# Nanobody mutations against a putative zinc ribbon protein

The target is a putative zinc ribbon domain-containing protein from Weissella muntiaci, or possibly one domain of it.

Target sequence: MEKFCQSCAMPLNTKNLGSEQDGSASMMYCELCYQNGVFTNPEISFTEMLAVGKAGIDQSSSNFITKFMLKALYPASLKRTTRFKNAH

Starting nanobody (VHH): QVQLVESVGGLVQPGDSLRLSCAASGPISVNSIMAWFRQVPGKEREFVSHIAPLGGIKYADSVEGRFTISRDSAKRTVYLQMNTLAPEDTAAYYCAAAEWSWGISVDDLENYSWGQGTLVTVSS

Folding the sequences together gives this model.
Amino acid sequence: MEKFCQSCAMPLNTKNLGSEQDGSASMMYCELCYQNGVFTNPEISFTEMLAVGKAGIDQSSSNFITKFMLKALYPASLKRTTRFKNAH
Amino acid sequence: QVQLVESVGGLVQPGDSLRLSCAASGPISVNSIMAWFRQVPGKEREFVSHIAPLGGIKYADSVEGRFTISRDSAKRTVYLQMNTLAPEDTAAYYCAAAEWSWGISVDDLENYSWGQGTLVTVSS
């Protein structure tokens, strides 16, 4: 199992995994990005995904300093994902 | 905090269709999940459908194929099209919205805002 979603770069755990067509858990993608063996938003741009991920960090329970640091690192993390590295 | 206003429900006969709408007043983020739940008196509120950020849609098994959730991308409104209604669908229907957050499963969200609910009655 990947440590981070290879679409949106959020941390993966056993509760937030996406699903394959046969109903099994994804080893690479989270439930927001990947359902039933397909991406939920196949045409999303890097810039659009950045906005979603930064908003997700802002809504977390982390303190302000942690949120600031995570948002600063997030663009580089997203560029390393299988989904957005291959789109270049 | 967002306020949610559901359309008026109704009394219908088996096999009829009904469309519910729910409008959000106030700010709603790109990461909002909008959902429908229902409750029969004496039972727990049960999930009906949601539309998540990034466009993922989920249905309860009991309504899949008959109900369709949609969202107006130009407006902050979610719809529930209920087709082939049966007496078992009689319930108070609630619109709900929650903010998704980093690392949290959609199933674990605890910060739903709730509409007042609207009664749908399917005669037997």

Numbering runs sequentially along each chain. The target's site combines a helical stretch, Met49 to Gln59, with Tyr74 and loops bearing Met10, Lys15, Glu31 and Leu32. All structures and binding outcomes here are computed, not measured.

Each candidate mutates the baseline, the best binder so far, and is compared with it.

## Candidate 1

Problem: How would binding shift with Glu99Arg?

Solution: It is predicted to weaken greatly. The binder's CDR3 Glu99 rests against target Gln59. Arginine reverses the charge, and no reliable complex emerges, which this contact alone does not explain. The baseline stays.

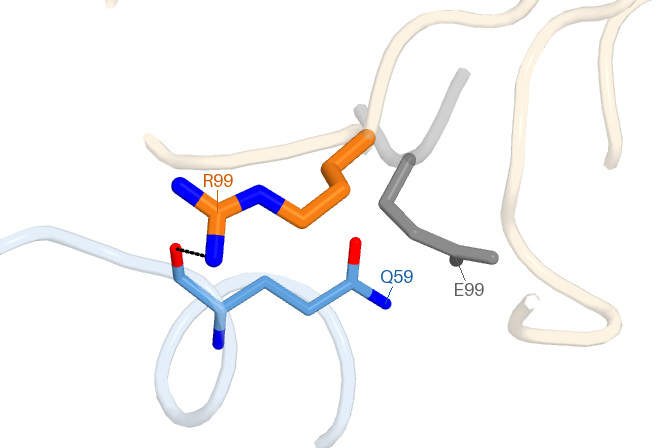
Glu99Arg beside target Gln59, with the old side chain gray, the new one orange and target residues blue. The close-ups each come from a single predicted structure, whose polar contacts are dashed; some don't hold up in repeat predictions, and the text doesn't count them.

## Candidate 2

Problem: After Leu54Tyr, does predicted binding go down?

Solution: Yes, sharply, so leucine stays. In CDR2, Leu54 nestles among the target's Leu32, Cys33, Met49 and Val52, its backbone hydrogen-bonding to target Thr40. Tyrosine leaves the binder's placement uncertain, perhaps because a bulky ring with a hydroxyl suits this greasy patch poorly.

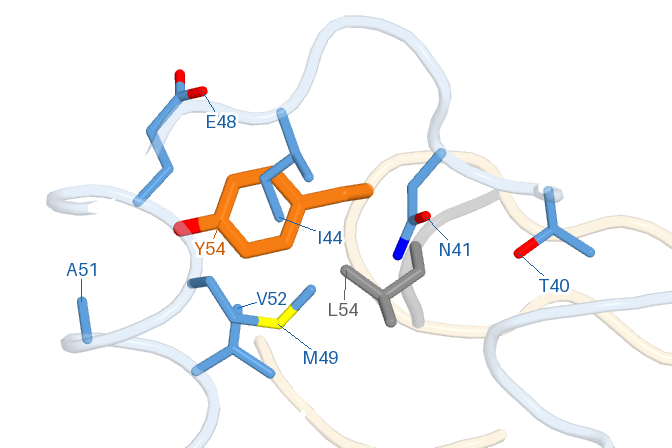
Leu54Tyr amid target residues including Thr40, Ile44, Met49 and Val52.

## Candidate 3

Problem: Suppose we swap in Asn31Trp. Is that an upgrade?

Solution: No, a large predicted downgrade, and it is dropped. The binder's CDR1 Asn31 lies against target Val52 and Ala55, hydrogen-bonding to the Val52 backbone. Tryptophan gives no dependable pose and may be too large to sit so near the helix.

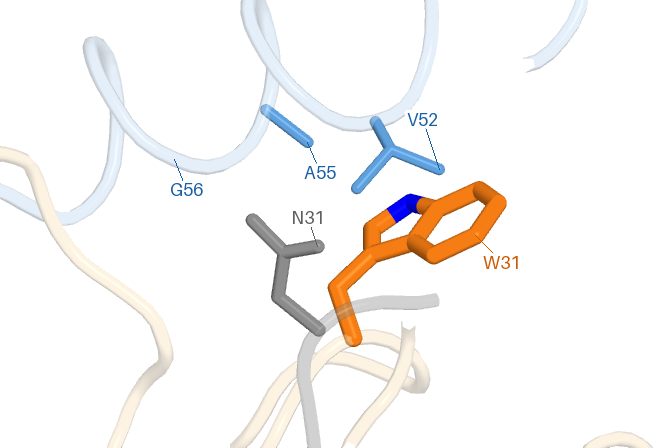
Asn31Trp with target Val52, Ala55 and Gly56.

## Candidate 4

Problem: What would Leu54Val/Gly56Leu/Ile57Leu/Trp102Met do to binding?

Solution: It would probably weaken greatly, so the baseline holds. The binder's CDR2 Gly56 and Ile57 only graze the target, but CDR3 Trp102 fits among target Ala9, Met10, Pro11, Gly53, Gly56, Ile57 and Tyr74. No convincing complex remains. Shrinking both Trp102 and Leu54 plausibly removes important nonpolar packing, though no mutation can be blamed individually.

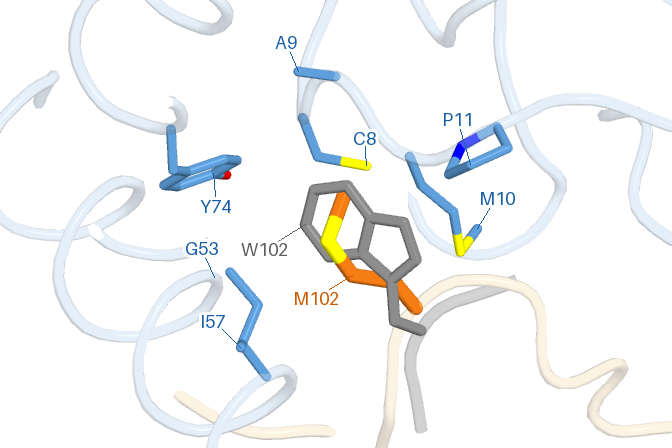
Trp102Met amid target residues including Met10, Pro11, Ile57 and Tyr74.

## Candidate 5

Problem: Does Val30Ile lower predicted binding?

Solution: No, it rises, and this becomes the baseline. The binder's CDR1 Val30 only brushes target Ala51, Val52 and Ala55, whereas isoleucine settles against them. Its extra carbon may close a small gap to the helix in this setting.

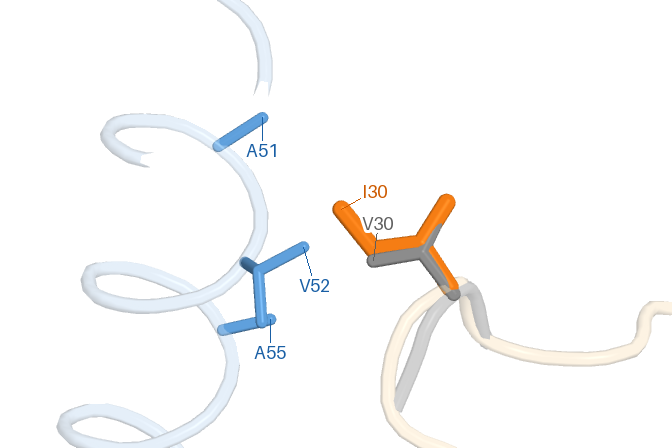
Val30Ile with target Ala51, Val52 and Ala55.

## Candidate 6

Problem: Would swapping in Leu54Phe be an upgrade?

Solution: No, a predicted downgrade, so leucine stays. Phenylalanine keeps leucine's nonpolar partners and also reaches target Cys8, Ile44 and Gly53, while its backbone hydrogen bond moves from target Thr40 to Asn41. Elsewhere, binder Trp102 gains a hydrogen bond to the target's Gly53 backbone, but binder Val106 leaves target Leu32 and binder Asp108 loses its salt bridge to target Lys15. Accommodating the ring may displace CDR3.

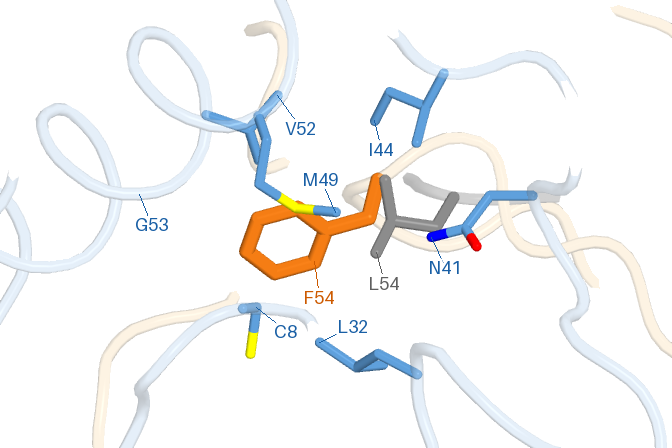
Leu54Phe amid target residues including Cys8, Leu32, Asn41, Ile44 and Met49.

## Candidate 7

Problem: How would binding respond to Leu54Arg?

Solution: It would likely fall steeply, leaving the baseline unchanged. Leucine's packing around target Leu32, Met49 and Val52 gives way to an uncertain pose. Burying a charge among these nonpolar side chains is probably costly.

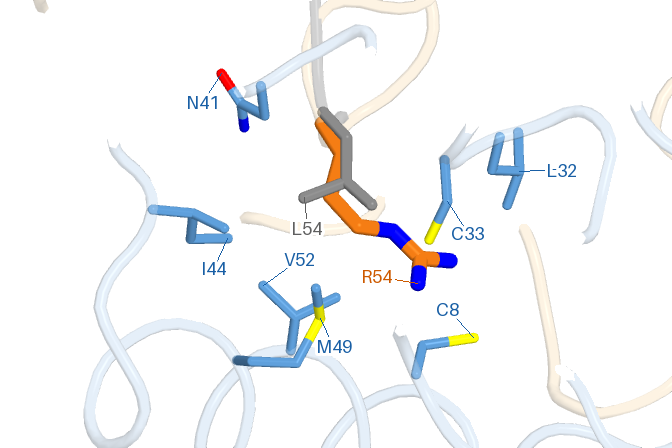
Leu54Arg amid target residues including Leu32, Cys33, Met49 and Val52.

## Candidate 8

Problem: After Asn31Ser/Ser101Arg, does predicted binding go down?

Solution: Yes, by a lot, and both are discarded. In this baseline, binder Asn31 hydrogen-bonds to the backbone of target Ala55, and CDR3 Ser101 to that of target Gln59. The candidate finds no reliable placement. Serine may be too short at 31, or arginine too long at 101, but the effects cannot be separated.

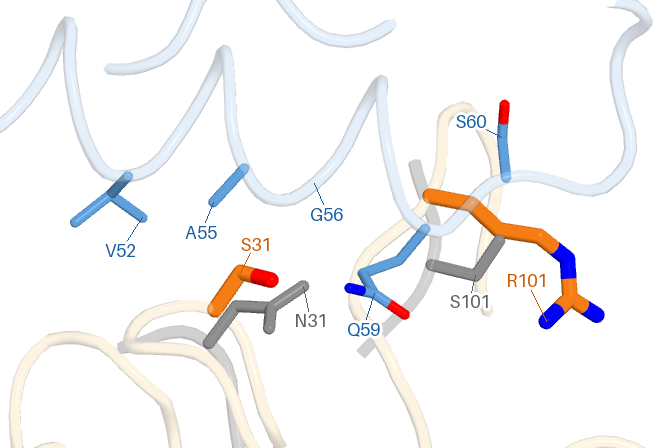
Asn31Ser/Ser101Arg with target residues including Ala55, Gln59 and Ser60.

## Candidate 9

Problem: Suppose we introduce Ser101His. Is that an upgrade?

Solution: No, a large predicted downgrade, so serine stays. The binder's small Ser101 tucks against target Gln59 and bonds to its backbone. Histidine yields no trustworthy complex, suggesting little room for a ring here.

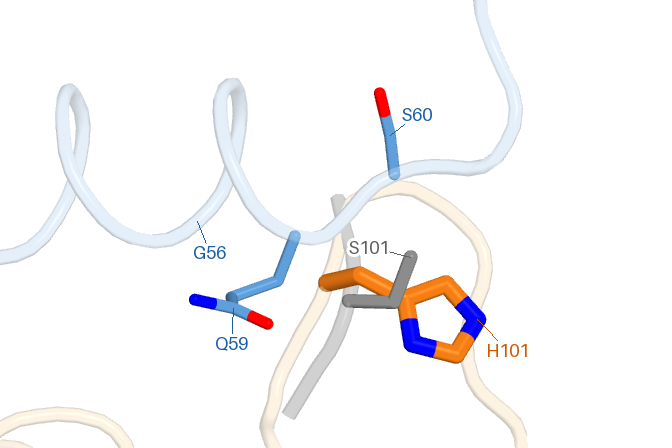
Ser101His with target Gly56, Gln59 and Ser60.

## Candidate 10

Problem: How would binding shift with Leu54Gln?

Solution: It would probably weaken greatly, and the baseline stands. Glutamine is near leucine in size but brings a polar amide to the target's Leu32, Met49 and Val52. The pose becomes uncertain, suggesting that this patch needs nonpolar character as well as fit.

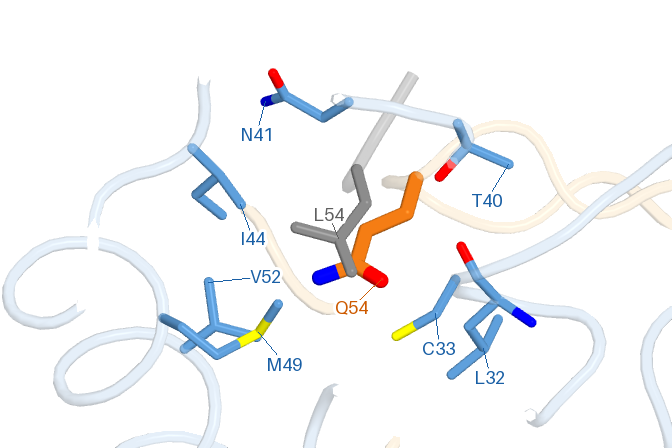
Leu54Gln amid target residues including Leu32, Thr40, Met49 and Val52.

## Candidate 11

Problem: Does Ser105Ala reduce predicted binding?

Solution: Yes, so serine stays. The binder's CDR3 Ser105 hydrogen-bonds to target Glu31 and the Lys15 backbone, and touches target Lys15 and Asn16. Alanine keeps only the Lys15 packing, and binder Asp108 loses its salt bridge. New helix-side contacts from binder Asn31, Ser101 and Trp102 apparently cannot make up for the missing hydroxyl.

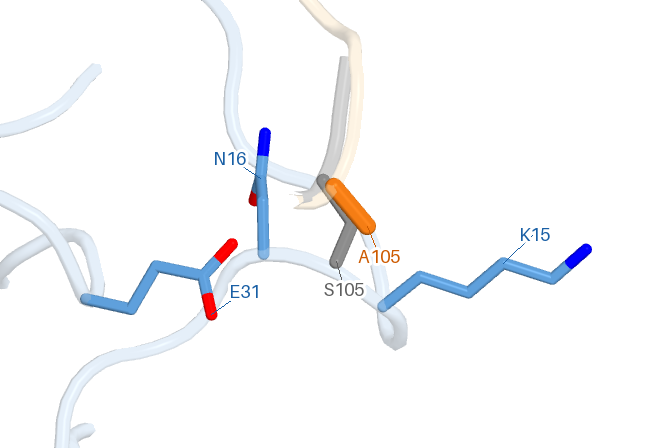
Ser105Ala with target Lys15, Asn16 and Glu31.

## Candidate 12

Problem: Would Leu54His/Asp108Arg be an upgrade?

Solution: No, a large predicted downgrade, and neither is kept. Histidine brings a polar ring to leucine's hydrophobic patch, while arginine replaces the CDR3 aspartate paired with target Lys15, potentially turning attraction into repulsion. Either could explain why no credible complex forms.

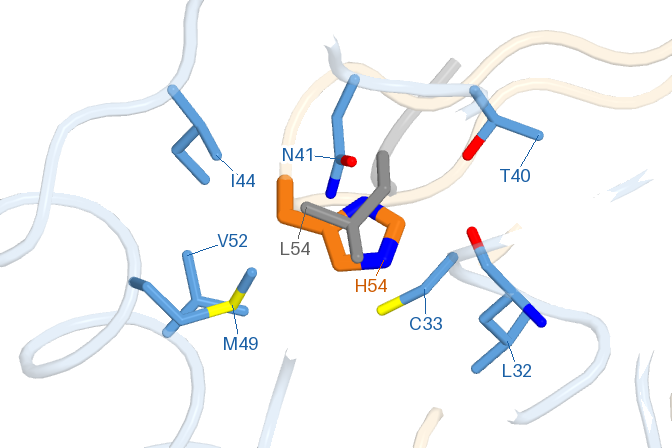
Leu54His amid target residues including Leu32, Cys33, Met49 and Val52.

## Candidate 13

Problem: What would Val106Lys do to binding?

Solution: It would likely weaken greatly, so valine stays. The binder's CDR3 Val106 lies against target Glu31 and Leu32, its backbone hydrogen-bonding to Glu31. Lysine might seem a natural partner for glutamate, yet the pose becomes unreliable. A compact nonpolar group probably fits better.

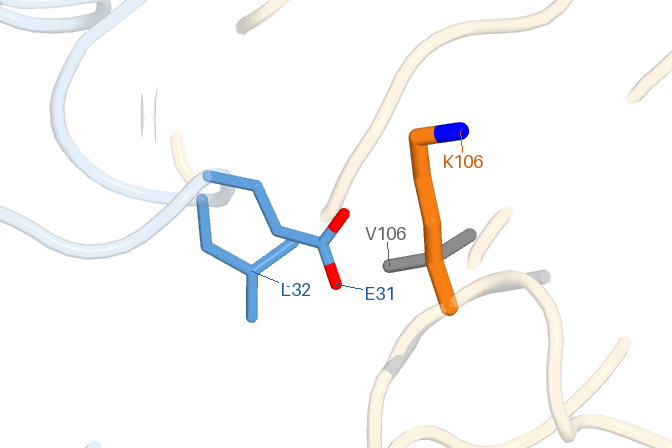
Val106Lys with target Glu31 and Leu32.

## Candidate 14

Problem: After Ile104Glu/Asn111Tyr, does predicted binding go down?

Solution: No, it goes up, and both join the baseline. In CDR3, Ile104 grazes target Glu31, and glutamate likewise only skims target Met10, Asn16 and Glu31. Neither residue at binder position 111 makes lasting contact. Binder Gly103 gains a backbone hydrogen bond to target Asn16, while binder Val106 leaves target Leu32. The benefit may come through loop shape, and neither mutation can claim it alone.

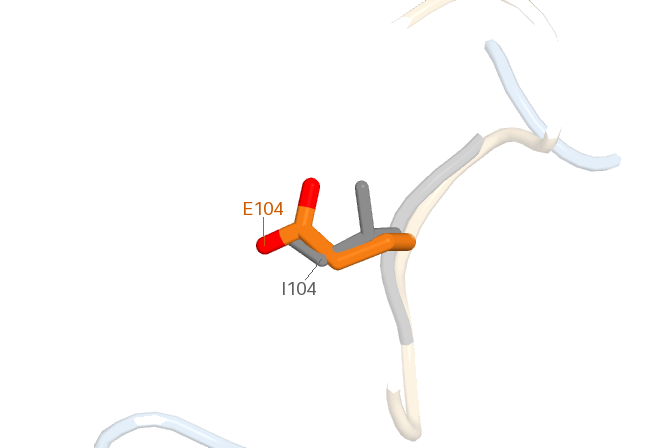
Ile104Glu, with no target residue near enough to be drawn.

## Candidate 15

Problem: Suppose we swap in Ile30Pro/Pro53Val/Trp100Met/Ser101Thr. Is that an upgrade?

Solution: No, a large predicted downgrade, and the baseline holds. Binder Pro30 preserves contact with target Ala51 and Val52, but CDR2 Val53 loses proline's contact with target Leu32. In CDR3, Met100 retains target Leu32 while losing tryptophan's reach to Met10 and Gly56, and Thr101 moves from target Gln59 to Ser60. The binder's Gly103 bond to target Asn16 and Leu54 contact with target Cys33 also disappear. Thinner packing is a plausible cause, with no single culprit established.

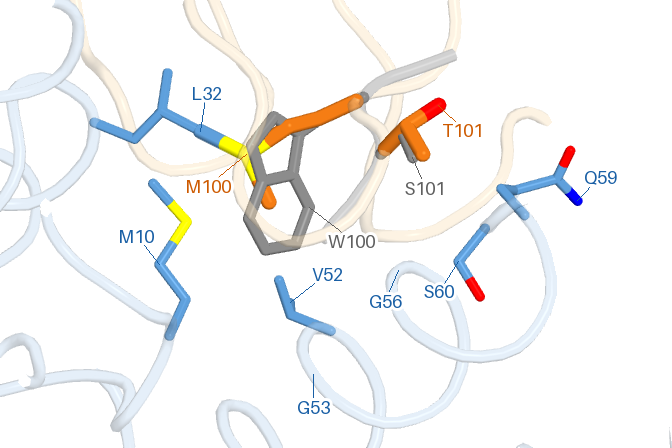
Trp100Met/Ser101Thr with target residues including Met10, Leu32, Gln59 and Ser60.

## Candidate 16

Problem: How would binding shift with Ile30Val/Ser32Thr/Ile57Leu/Glu99Arg?

Solution: It would probably strengthen, making this the baseline. Binder Val30 keeps isoleucine's contacts with target Ala51 and Val52. The binder's CDR1 position 32 still has no lasting contact, and its position 57 still skims target Gln35. Arg99 rests on target Gln59 without the hydrogen bond Glu99 has by now formed, while binder Trp100 gains target Val52.

These contacts do not clearly explain the gain. Glu99Arg alone fares badly in candidate 1, and Val30Ile is now reversed, so their effects seem to depend on the surrounding sequence.

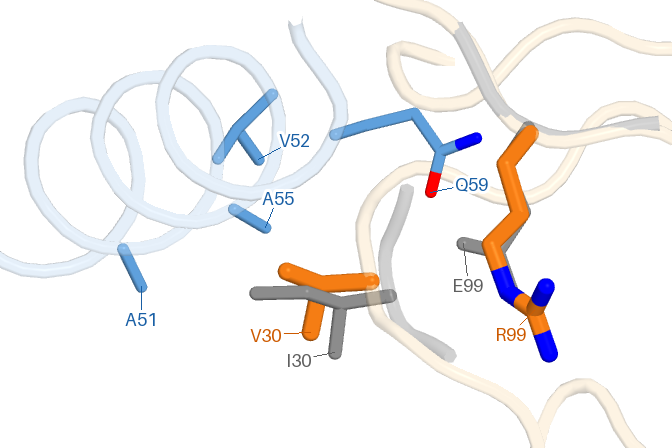
Ile30Val/Glu99Arg with target Ala51, Val52, Ala55 and Gln59.

## Candidate 17

Problem: Does Pro53Phe lower predicted binding?

Solution: No, it stays about level, and proline is retained. Phenylalanine keeps target Leu32 and adds target Val52. Binder Val106 regains target Leu32, and binder Asp108 pairs with target Lys15 again. However, binder Leu54 and Trp100 lose target Val52, and binder Val30 loses target Ala51. The exchanges seem to cancel.

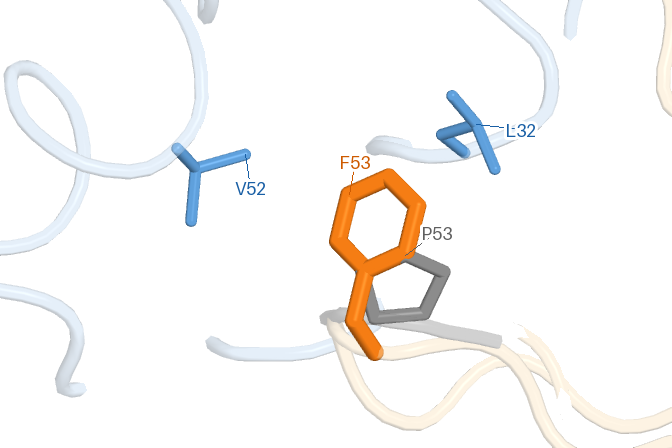
Pro53Phe with target Leu32 and Val52.

## Candidate 18

Problem: Would swapping in Pro53Lys be an upgrade?

Solution: No, a large predicted downgrade, so proline stays. Lysine trades target Leu32 for Ile44, Val52 and a salt bridge with Glu48. Although binder Val106 regains target Leu32, binder Asn31, Ser101 and Gly103 lose hydrogen bonds to target Ala55, Ser60 and Asn13, respectively. The new charge pair may pull the binder out of alignment.

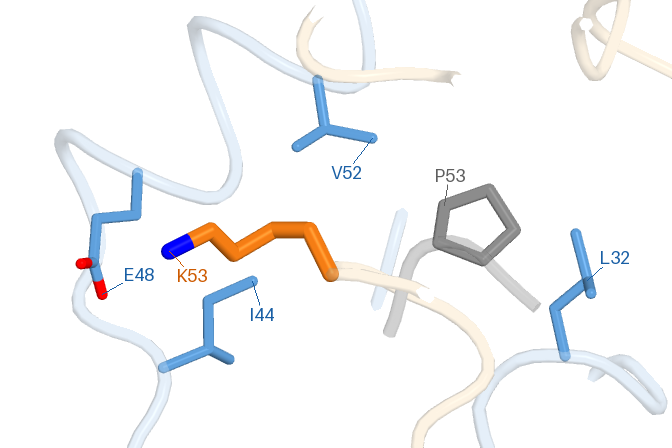
Pro53Lys with target Leu32, Ile44, Glu48 and Val52.

## The final design

Candidate 16 is the best overall, with a confidently modelled interface and far better predicted binding than the start. Its net mutations are Ser32Thr/Ile57Leu/Glu99Arg/Ile104Glu/Asn111Tyr.

Final sequence: QVQLVESVGGLVQPGDSLRLSCAASGPISVNTIMAWFRQVPGKEREFVSHIAPLGGLKYADSVEGRFTISRDSAKRTVYLQMNTLAPEDTAAYYCAAARWSWGESVDDLEYYSWGQGTLVTVSS

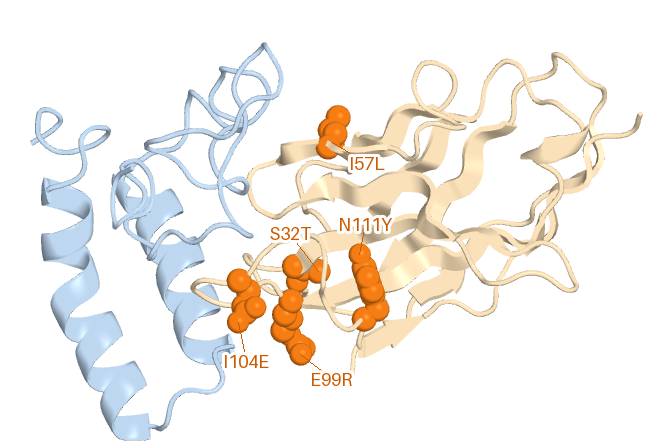
The final complex, with the target pale blue, the binder pale orange and side chains differing from the start as orange spheres.

## What this target wants

The predictions favor a nonpolar core. Binder Leu54 suits the target's Leu32, Cys33, Met49 and Val52 better than any replacement tried. The binder's Trp100 and Trp102 span the target's Met10 loop and helix, although neither is mutated alone. Valine or isoleucine at binder position 30 covers target Ala51 and Val52, and proline or phenylalanine at 53 meets target Leu32.

Around that core, they favor compact hydrogen-bonding residues: binder Asn31 and Ser101 against the target backbone at Ala55 and Ser60, and binder Ser105 facing target Glu31. The backbone of binder Gly103 engages target Asn13 and Asn16, and that of Val106 engages target Glu31.

They disfavor polar, charged or aromatic side chains at binder position 54, tryptophan at 31, histidine at 101, alanine at 105, and lysine at 53 or 106. Arginine at 99 is favored only alongside other changes. Extra contacts or a new salt bridge are not enough for a predicted gain when they come at the expense of the existing fit.